Biochemist: The target is a STAS domain-containing protein from Desulfosarcina: MARNFRVCAKEIDKQSLALKLFGDFDASSACELIHVLTEIVQKYYKVVIDTDGLITINMFGLDVFHPRMNRLNKKRTNIEITGRFSDAFLEA

The starting nanobody, numbered sequentially along its chain, is: QVQLQESGGGLVQAGGSLRLSCAASGRTSDIFTMGWFRQAPGKEREFVAAISLLLGITNYADSVKGRFTISRDNAKNTVYLQMNSLKPEDTAVYYCAANNYIYGFDDFEYWGQGTQVTVSS

A model of the two together, with the target as the first chain:
Amino acid sequence: MARNFRVCAKEIDKQSLALKLFGDFDASSACELIHVLTEIVQKYYKVVIDTDGLITINMFGLDVFHPRMNRLNKKRTNIEITGRFSDAFLEA
Amino acid sequence: QVQLQESGGGLVQAGGSLRLSCAASGRTSDIFTMGWFRQAPGKEREFVAAISLLLGITNYADSVKGRFTISRDNAKNTVYLQMNSLKPEDTAVYYCAANNYIYGFDDFEYWGQGTQVTVSS
């Protein structure tokens, strides 16, 4: 399941990074995404996460993501989520 | 617009060691994983090792685990492949490769010209 999860990146500028998610989003891939975000919030002030490349999302993935993302939001980095699954990622 | 330049190849006796380097230049802000592939005469190009430049996570082909180590120097936009306990079957042209995945060790987009490694018995 999470074997097909990928995170592509493009640096917009020295302070901003765009991410695009691909594959299936479950508890395993949520852990990987949080790991990625934990590292990149130390280097970038703005991160845009595009969810359009995801195939599926499930509730266990969102349950892992939301509380850990809330901890990350207490840092100075502005994290924006876009794309067709953005509402699910934002709703907690 | 990304250029990858390999160096460090050569001739070595079996059991010996070599260290390969790959320096990235150009628009390096778009690459997030670098790695190595190799191609022996008459064979298909095969994966050797890769490292996520931001996360430091590594991935190795089974045939080189325990003998080869990939590492990075992000300040120099360079990755290294330390090859120990070399065998004649490691003889190949080694290619540096890169992609834009922070997480993902496939679909490599950029490639170097290759450096020859020859292991004599």
């Amino acid at each position: 399941m999470a074997r097909n999860f990928r995170v592509c990146a493009k640096e917009i500028d020295k302070q901003s990074l765009a991410l695009k998610l691909f594959g299936d989003f479950d508890a395993s891939s949520a852990c990987e995404l949080i790991h990625v975000l934990t590292e990149i919030v130390q280097k970038y002030y703005k991160v845009v996460i595009d969810t359009d490349g995801l195939i599926t999302i499930n509730m266990f993935g969102l349950d892992v993501f939301h509380p850990r993302m809330n901890r990350l939001n207490k840092k100075r980095t502005n994290i924006e989520i876009t794309g067709r699954f953005s509402d699910a990622f934002l709703e907690a | 617009q990304v250029q990858l330049q390999e160096s460090g190849g050569g001739l070595v006796q079996a059991g010996g060691s070599l260290r390969l380097s790959c320096a990235a230049s150009g628009r390096t802000s778009d690459i997030f994983t670098m790695g190595w592939f190799r191609q022996a005469p008459g064979k298909e190009r095969e994966f050797v090792a890769a490292i996520s430049l931001l996360l430091g996570i590594t991935n190795y082909a089974d045939s080189v685990k325990g003998r080869f180590t990939i590492s990075r120097d992000n300040a120099k936009n360079t990755v290294y492949l330390q090859m120990n306990s070399l065998k004649p079957e490691d003889t190949a042209v080694y290619y540096c490769a890169a992609n834009n995945y922070i997480y993902g060790f496939d679909d490599f987009e950029y490639w170097g010209q290759g450096t020859q490694v020859t292991v004599s018995s």

Structural biologist: All structures and outcomes here are computed predictions, with no binding measurements behind them.

Biochemist: I need a binder at least as good as the starting one. Does Phe32→Ile + Leu54→Ile + Gly104→Leu clear that bar?

Structural biologist: No, it is predicted to fall far short. In the starting nanobody, Phe32 in CDR1 rests on target Ala9, Leu54 in CDR2 meets target Glu39, and Gly104 in CDR3 grazes target Arg6. The mutant cannot be placed reliably, so no substitution can be singled out.

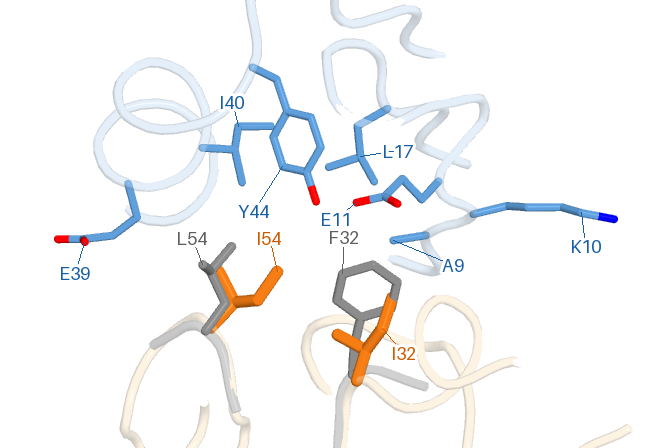
Leu54→Ile and Phe32→Ile, overlaid on the earlier pose near target Ala9 and Glu39, with old side chains gray, new ones orange and target residues blue. Throughout, dashed lines are the polar contacts of just the one model drawn; the text counts only contacts that most of the models share.

Biochemist: What happens to binding with Phe32→Met alone?

Structural biologist: It likely drops sharply. Trading the ring against target Ala9 for a flexible chain leaves no trustworthy pose. I infer that this spot prefers a broad, rigid aromatic face.

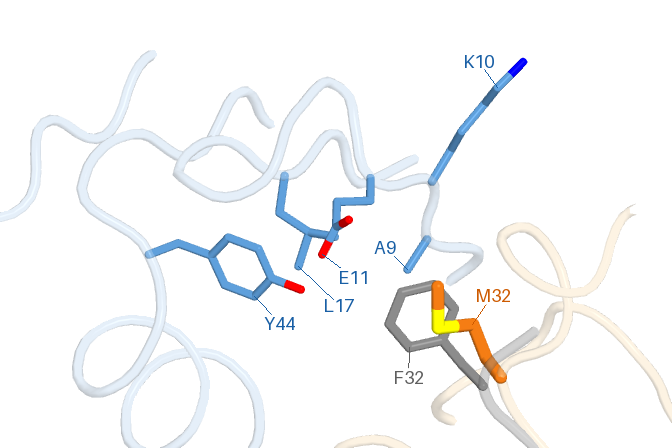
Phe32→Met beside target Ala9, Lys10, Glu11 and Leu17.

Biochemist: Does Leu54→Phe + Ile102→Phe improve binding, or is it a liability?

Structural biologist: It's a predicted liability, with an uncertain pose. The binder's Ile102 normally makes a backbone hydrogen bond with target Val7 and sits between strand residue Ala9 and helix residue Val36. A ring may be too bulky there, though the new ring at binder position 54 could also be responsible.

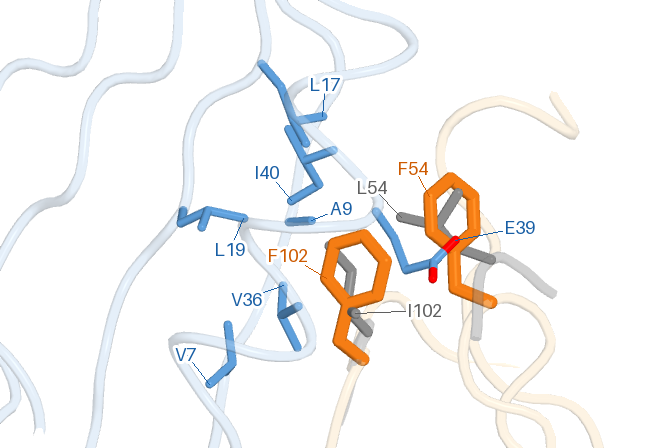
Ile102→Phe and Leu54→Phe with target Val7, Ala9, Val36 and Glu39.

Biochemist: After Ser29→Tyr + Ile102→Tyr + Asp106→Glu, does binding go down?

Structural biologist: Yes, the prediction is a steep fall, again without a dependable pose. Originally, binder Ser29 touches target Glu11, and binder Asp106 forms a salt bridge with target Arg6. Glutamate keeps that charge, so I suspect the ring at 102, but it isn't tested alone.

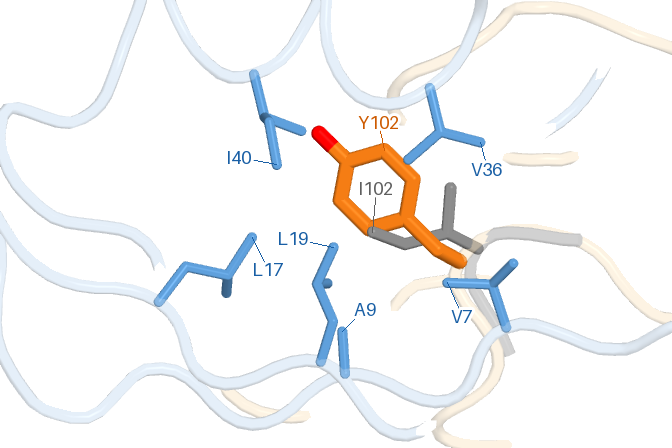
Ile102→Tyr, overlaid on the earlier pose among target Val7, Ala9 and Val36.

Biochemist: Does Tyr101→Ile at least match the starting design?

Structural biologist: Yes, it is predicted to surpass it by far, and becomes the working design. The CDR3 tyrosine lies across target Arg6 and Cys8, whereas isoleucine touches just Cys8. Binder Asp106 now also leans against Arg6, while binder Leu54 leaves target Glu39. Beta-branched residues favor extended backbones, so isoleucine may help this loop pair with the target strand.

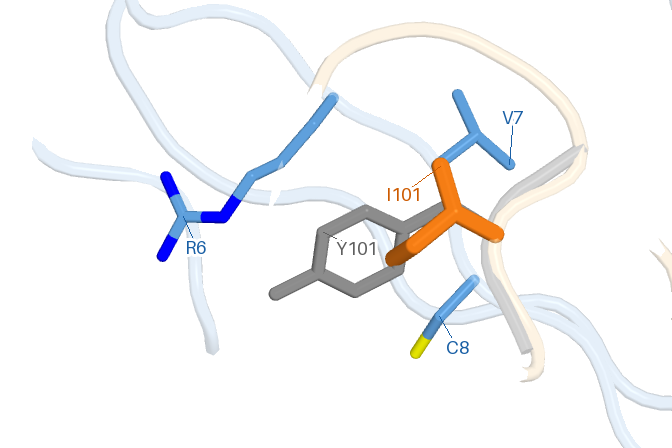
Tyr101→Ile beside target Arg6, Val7 and Cys8.

Biochemist: What does Ser29→Glu + Asp30→Asn + Phe32→Trp do to binding?

Structural biologist: It likely goes up, and all three carry forward. In CDR1, Glu29 still touches target Glu11. Asp30 has no lasting contact, but Asn30 lies against target Lys10 and hydrogen-bonds to the Glu11 backbone. Trp32 keeps an aromatic face on target Ala9, though without phenylalanine's contact with Leu17. Meanwhile, binder Leu54 gains target Glu39 and Ile40, and binder Leu55 gains His35. The credit belongs to the set.

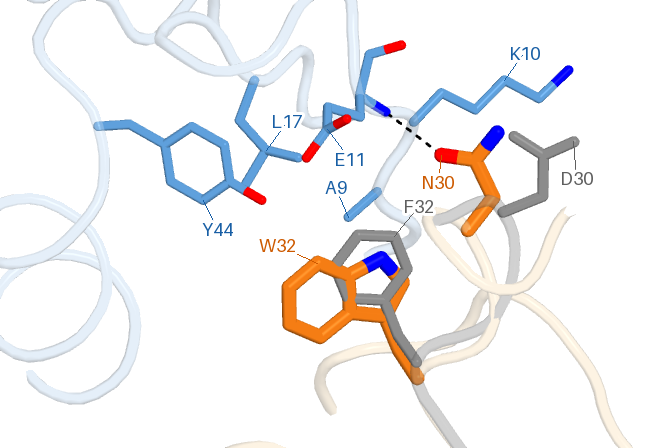
Phe32→Trp and Asp30→Asn near target Ala9, Lys10, Glu11 and Leu17.

Biochemist: Is Tyr103→Met + Gly104→Ile an improvement or a liability?

Structural biologist: A serious liability in the prediction, with no reliable placement. Binder Tyr103 normally covers target Phe5, Val7 and Glu32 and hydrogen-bonds to Val7 through its backbone. Neighboring Gly104 only brushes target Phe5 and Arg6, but glycine may allow a bend that isoleucine resists. Either change could be the cause.

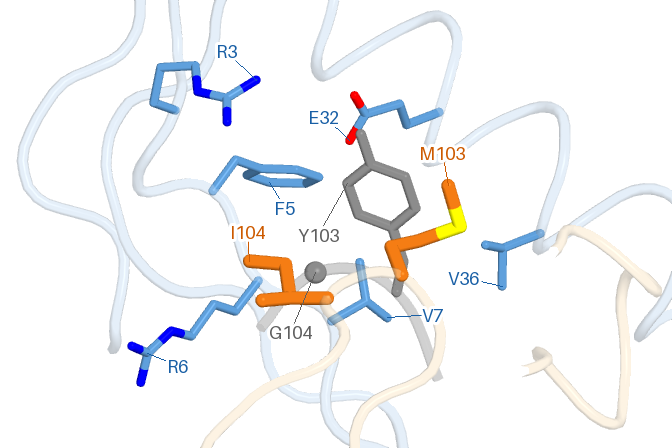
Tyr103→Met and Gly104→Ile with target Phe5, Arg6, Val7 and Glu32.

Biochemist: Does binding fall after Asn30→Asp + Tyr103→Phe + Asp106→Thr?

Structural biologist: Yes, predicted binding falls a long way. Binder Phe103 preserves the tyrosine's contacts. However, Asp30 loses target Lys10 while keeping its bond to the Glu11 backbone, Thr106 cannot form the salt bridge with target Arg6, and binder Ile102 no longer nestles against target Val7. These losses may add up.

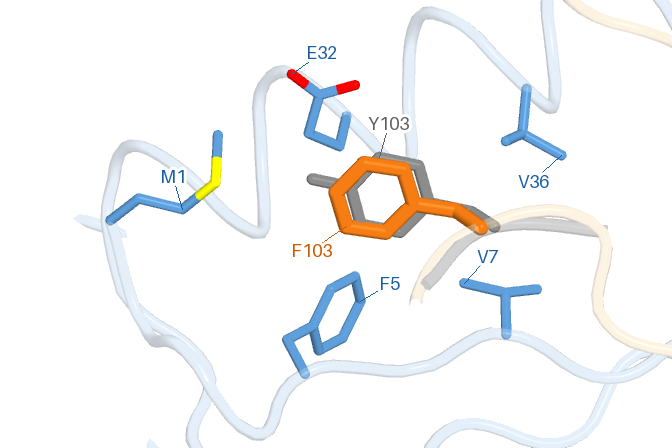
Tyr103→Phe among target Phe5, Val7, Glu32 and Val36.

Biochemist: Is Glu29→Phe + Gly104→Val at least as good as the working design?

Structural biologist: No, it is expected to be much weaker. It replaces the binder residue touching target Glu11 and puts a branched side chain beside target Phe5 and Arg6. The pose is too uncertain for contacts to explain the result.

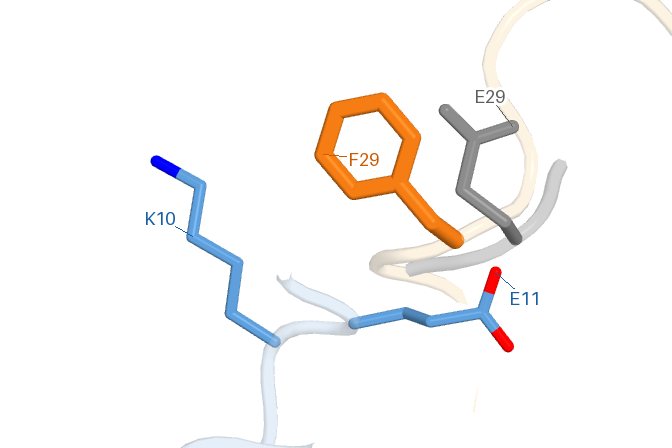
Glu29→Phe beside target Lys10 and Glu11.

Biochemist: What happens to binding in the Asp106→Trp mutant?

Structural biologist: It likely goes down heavily. The salt bridge with target Arg6 disappears, and the tryptophan finds no stable partner. Binder Ile101 also shifts from target Cys8 to Arg6. I infer that giving up the charge pair for unused bulk is a poor exchange.

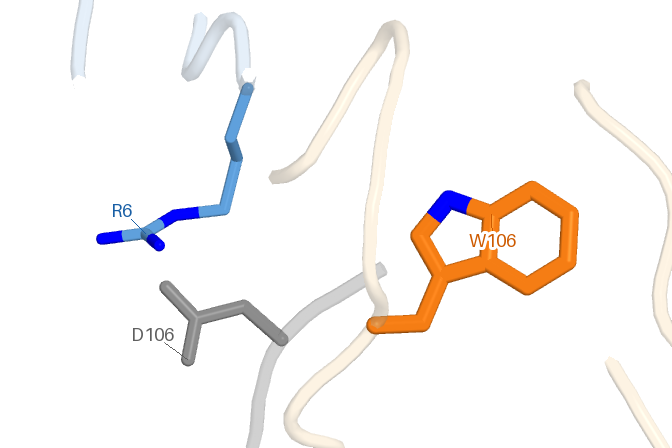
Asp106→Trp near target Arg6.

Biochemist: Does Tyr103→Phe + Gly104→Val help or hurt?

Structural biologist: It hurts badly in the model. Binder Phe103 touches target Glu32 and Val36 but loses Phe5, Val7 and the backbone bond, while Val104 presses on target Arg6. Binder Glu29 and Asn30 lose their contacts too. New links from binder Trp32 to the target Ala9 backbone and from binder Asp107 to Arg6 evidently don't compensate. Phe103 keeps its strand pairing in the earlier mutant that retains Gly104, so I suspect the valine.

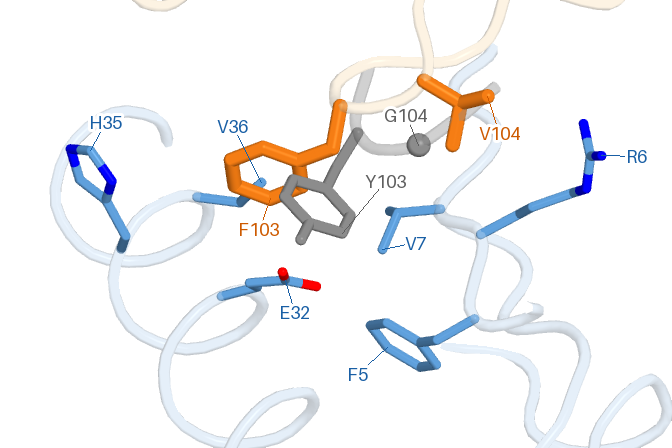
Tyr103→Phe and Gly104→Val with target Phe5, Arg6, Val7, Glu32 and Val36.

Biochemist: After Asn30→Asp + Trp32→Phe, does binding go down?

Structural biologist: Yes, it is predicted to weaken. Binder Asp30 merely skims target Lys10 and Glu11, without the backbone bond. Phe32 touches target Ala9 and regains Leu17, but binder Leu54 loses target Glu39 and Ile40. Since Glu29 stays, this suggests that Asn30, Trp32 or both contribute to the earlier CDR1 gain.

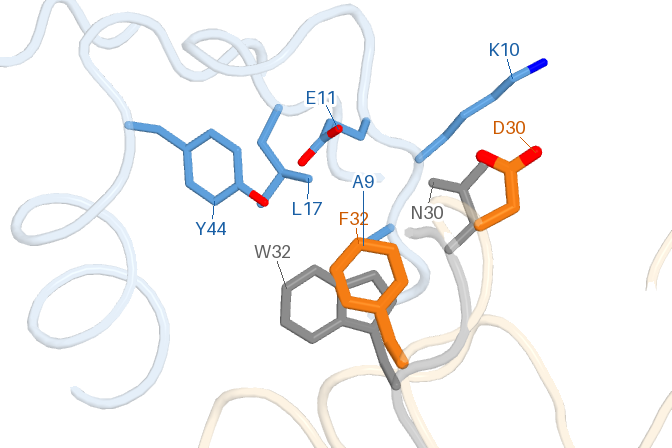
Trp32→Phe and Asn30→Asp near target Ala9, Lys10, Glu11 and Leu17.

Biochemist: Does Gly104→Trp hold its own against the working design?

Structural biologist: No, it falls far short in the prediction. Tryptophan reaches target Arg3, Asn4 and Arg6, much more than glycine does. But binder Tyr103 loses target Phe5 and its backbone bond with Val7, and binder Ile102 loses its side-chain contact with Val7. This single substitution suggests that bulk at 104 pries the loop off the strand.

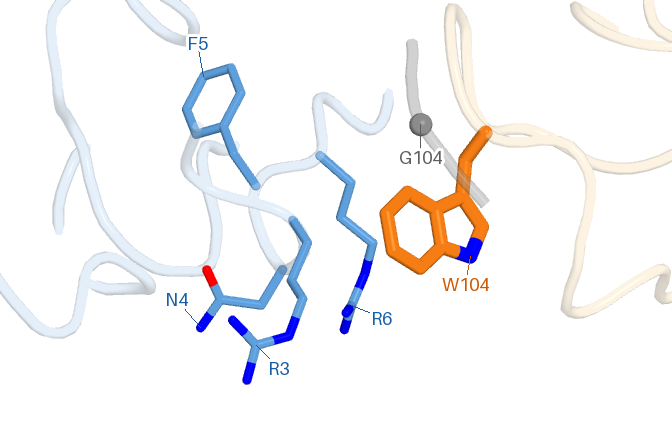
Gly104→Trp beside target Arg3, Asn4, Phe5 and Arg6.

Biochemist: What becomes of binding with Leu55→Ser + Ile101→Thr + Asp106→His?

Structural biologist: It likely declines steeply. Binder Leu55 lies on target His35 and Val36, whereas serine only grazes Glu39. Thr101 moves from target Cys8 to Arg6, with binder Asn100 picking up Cys8. His106 touches Arg6 without a salt bridge. Lost nonpolar surface and lost charge pairing are both plausible causes.

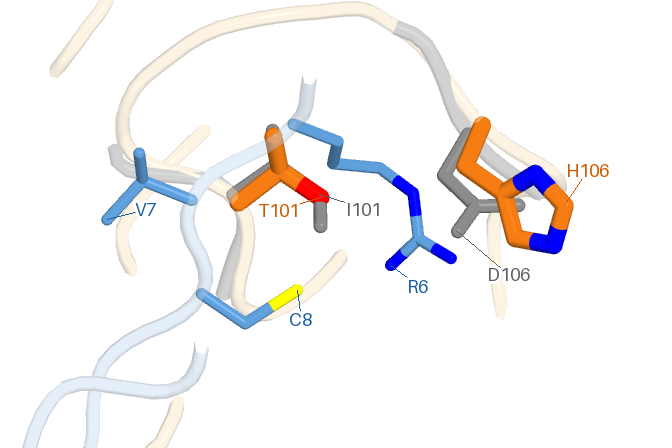
Ile101→Thr and Asp106→His with target Arg6, Val7 and Cys8.

Biochemist: Is Asn100→Val + Ile102→Phe a gain or a liability?

Structural biologist: A major predicted liability, with no convincing pose. Binder Asn100 and Ile102 normally pair with the backbone of target Ala9 and Val7, respectively. Valine could in principle make the same bond. Every ring tried at 102 accompanies a loss, which suggests crowding, though always alongside other substitutions.

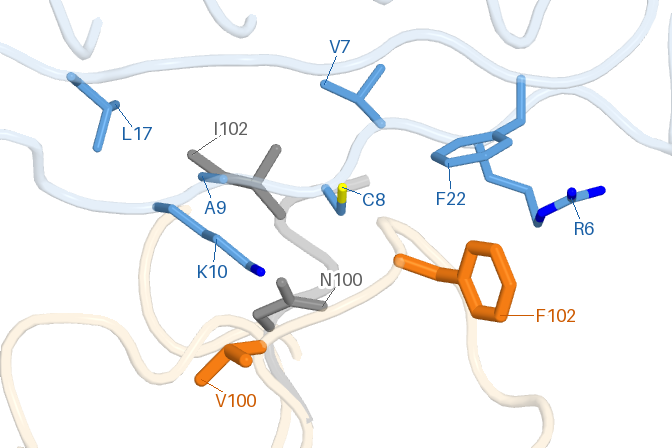
Ile102→Phe and Asn100→Val, overlaid on the earlier pose along target Val7, Cys8 and Ala9.

Biochemist: Does binding drop after Leu54→Ser + Leu55→Asn + Ile101→Gly?

Structural biologist: Yes, it is expected to drop greatly, and the pose becomes unreliable. In the working design, the CDR2 leucines cover target His35, Val36, Glu39, Ile40 and Lys43, and binder Ile101 touches target Cys8. Stripping these nonpolar side chains probably weakens the hold on both helix and strand.

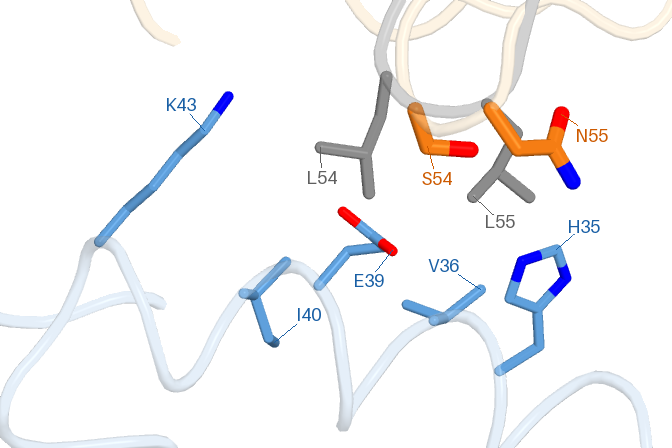
Leu54→Ser and Leu55→Asn, overlaid on the earlier pose near target His35, Val36, Glu39, Ile40 and Lys43.

Biochemist: Does Tyr103→Leu + Asp106→Gly at least equal the working design?

Structural biologist: Yes, it is predicted to surpass it, and becomes the new working design. Binder Leu103 keeps target Phe5, Val7, Glu32 and the backbone bond, and adds Met1 and Val36. Binder Leu54 also gains Val36, and binder Asn100 takes over target Cys8 from Ile101. Gly106 makes no lasting contact, so the Arg6 salt bridge is dispensable here. Leucine may fit this largely nonpolar patch better, or glycine may relax the loop.

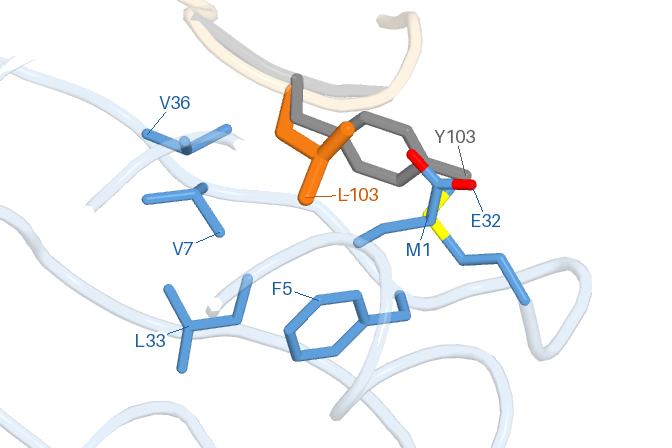
Tyr103→Leu among target Met1, Phe5, Val7, Glu32 and Val36.

Biochemist: What happens to binding with Leu103→Phe + Gly104→Glu + Phe105→Met?

Structural biologist: It likely goes down sharply. Binder Phe103 retains only target Glu32, losing the backbone bond with Val7, and Glu104 brings a negative charge close to that same glutamate. Met105 loses phenylalanine's faint touch on target Arg6. Binder Glu29 and Trp32 gain hydrogen bonds to the target backbone, but Asn30 loses its own. Charge repulsion and broken strand pairing probably dominate.

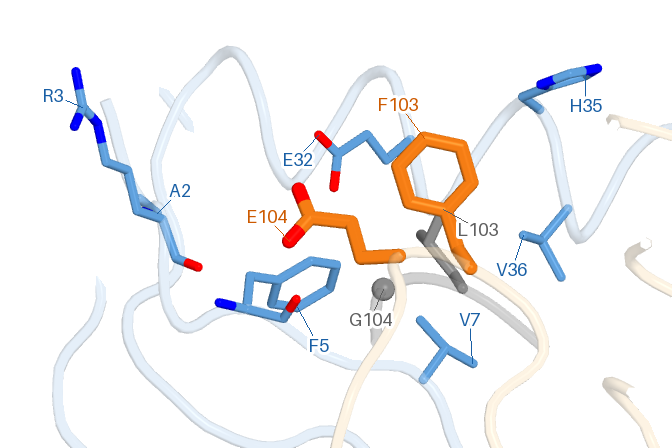
Leu103→Phe and Gly104→Glu with target Phe5, Val7, Glu32 and Val36.

Biochemist: Which design comes out best overall?

Structural biologist: The one carrying Ser29→Glu + Asp30→Asn + Phe32→Trp + Tyr101→Ile + Tyr103→Leu + Asp106→Gly. It is predicted to bind far better than the start, with a confidently modelled interface: QVQLQESGGGLVQAGGSLRLSCAASGRTENIWTMGWFRQAPGKEREFVAAISLLLGITNYADSVKGRFTISRDNAKNTVYLQMNSLKPEDTAVYYCAANNIILGFGDFEYWGQGTQVTVSS

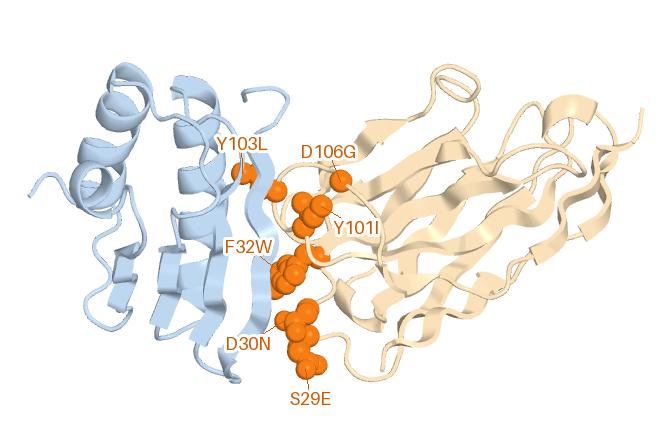
The whole final complex, with the target pale blue, the binder pale orange and side chains that differ from the start as orange spheres.

Biochemist: So what does this target want from a binder?

Structural biologist: The predictions favor a CDR3 that runs along the target strand, with binder residues 100, 102 and 103 bonding to the backbone of Ala9 and Val7. They favor aliphatic side chains there: Ile101 beside target Arg6 and Cys8, and Ile102 and Leu103 between the strand and helix residue Val36. In CDR1, they favor an aromatic residue at 32 over target Ala9 and asparagine at 30 by Lys10 and Glu11. In CDR2, they favor keeping Leu54 and Leu55 against the helix.

Binder position 104 is best left as glycine, since every mutant replacing it fares much worse. Position 106 can do without its salt bridge, at least as glycine alongside Leu103, but tryptophan there is costly, as is methionine at 32. With less certainty, because they come in combinations, the predictions disfavor rings at 102, small polar residues at 54 and 55, and negative charge near target Glu32. Above all, they disfavor extra contacts that come at the expense of strand pairing.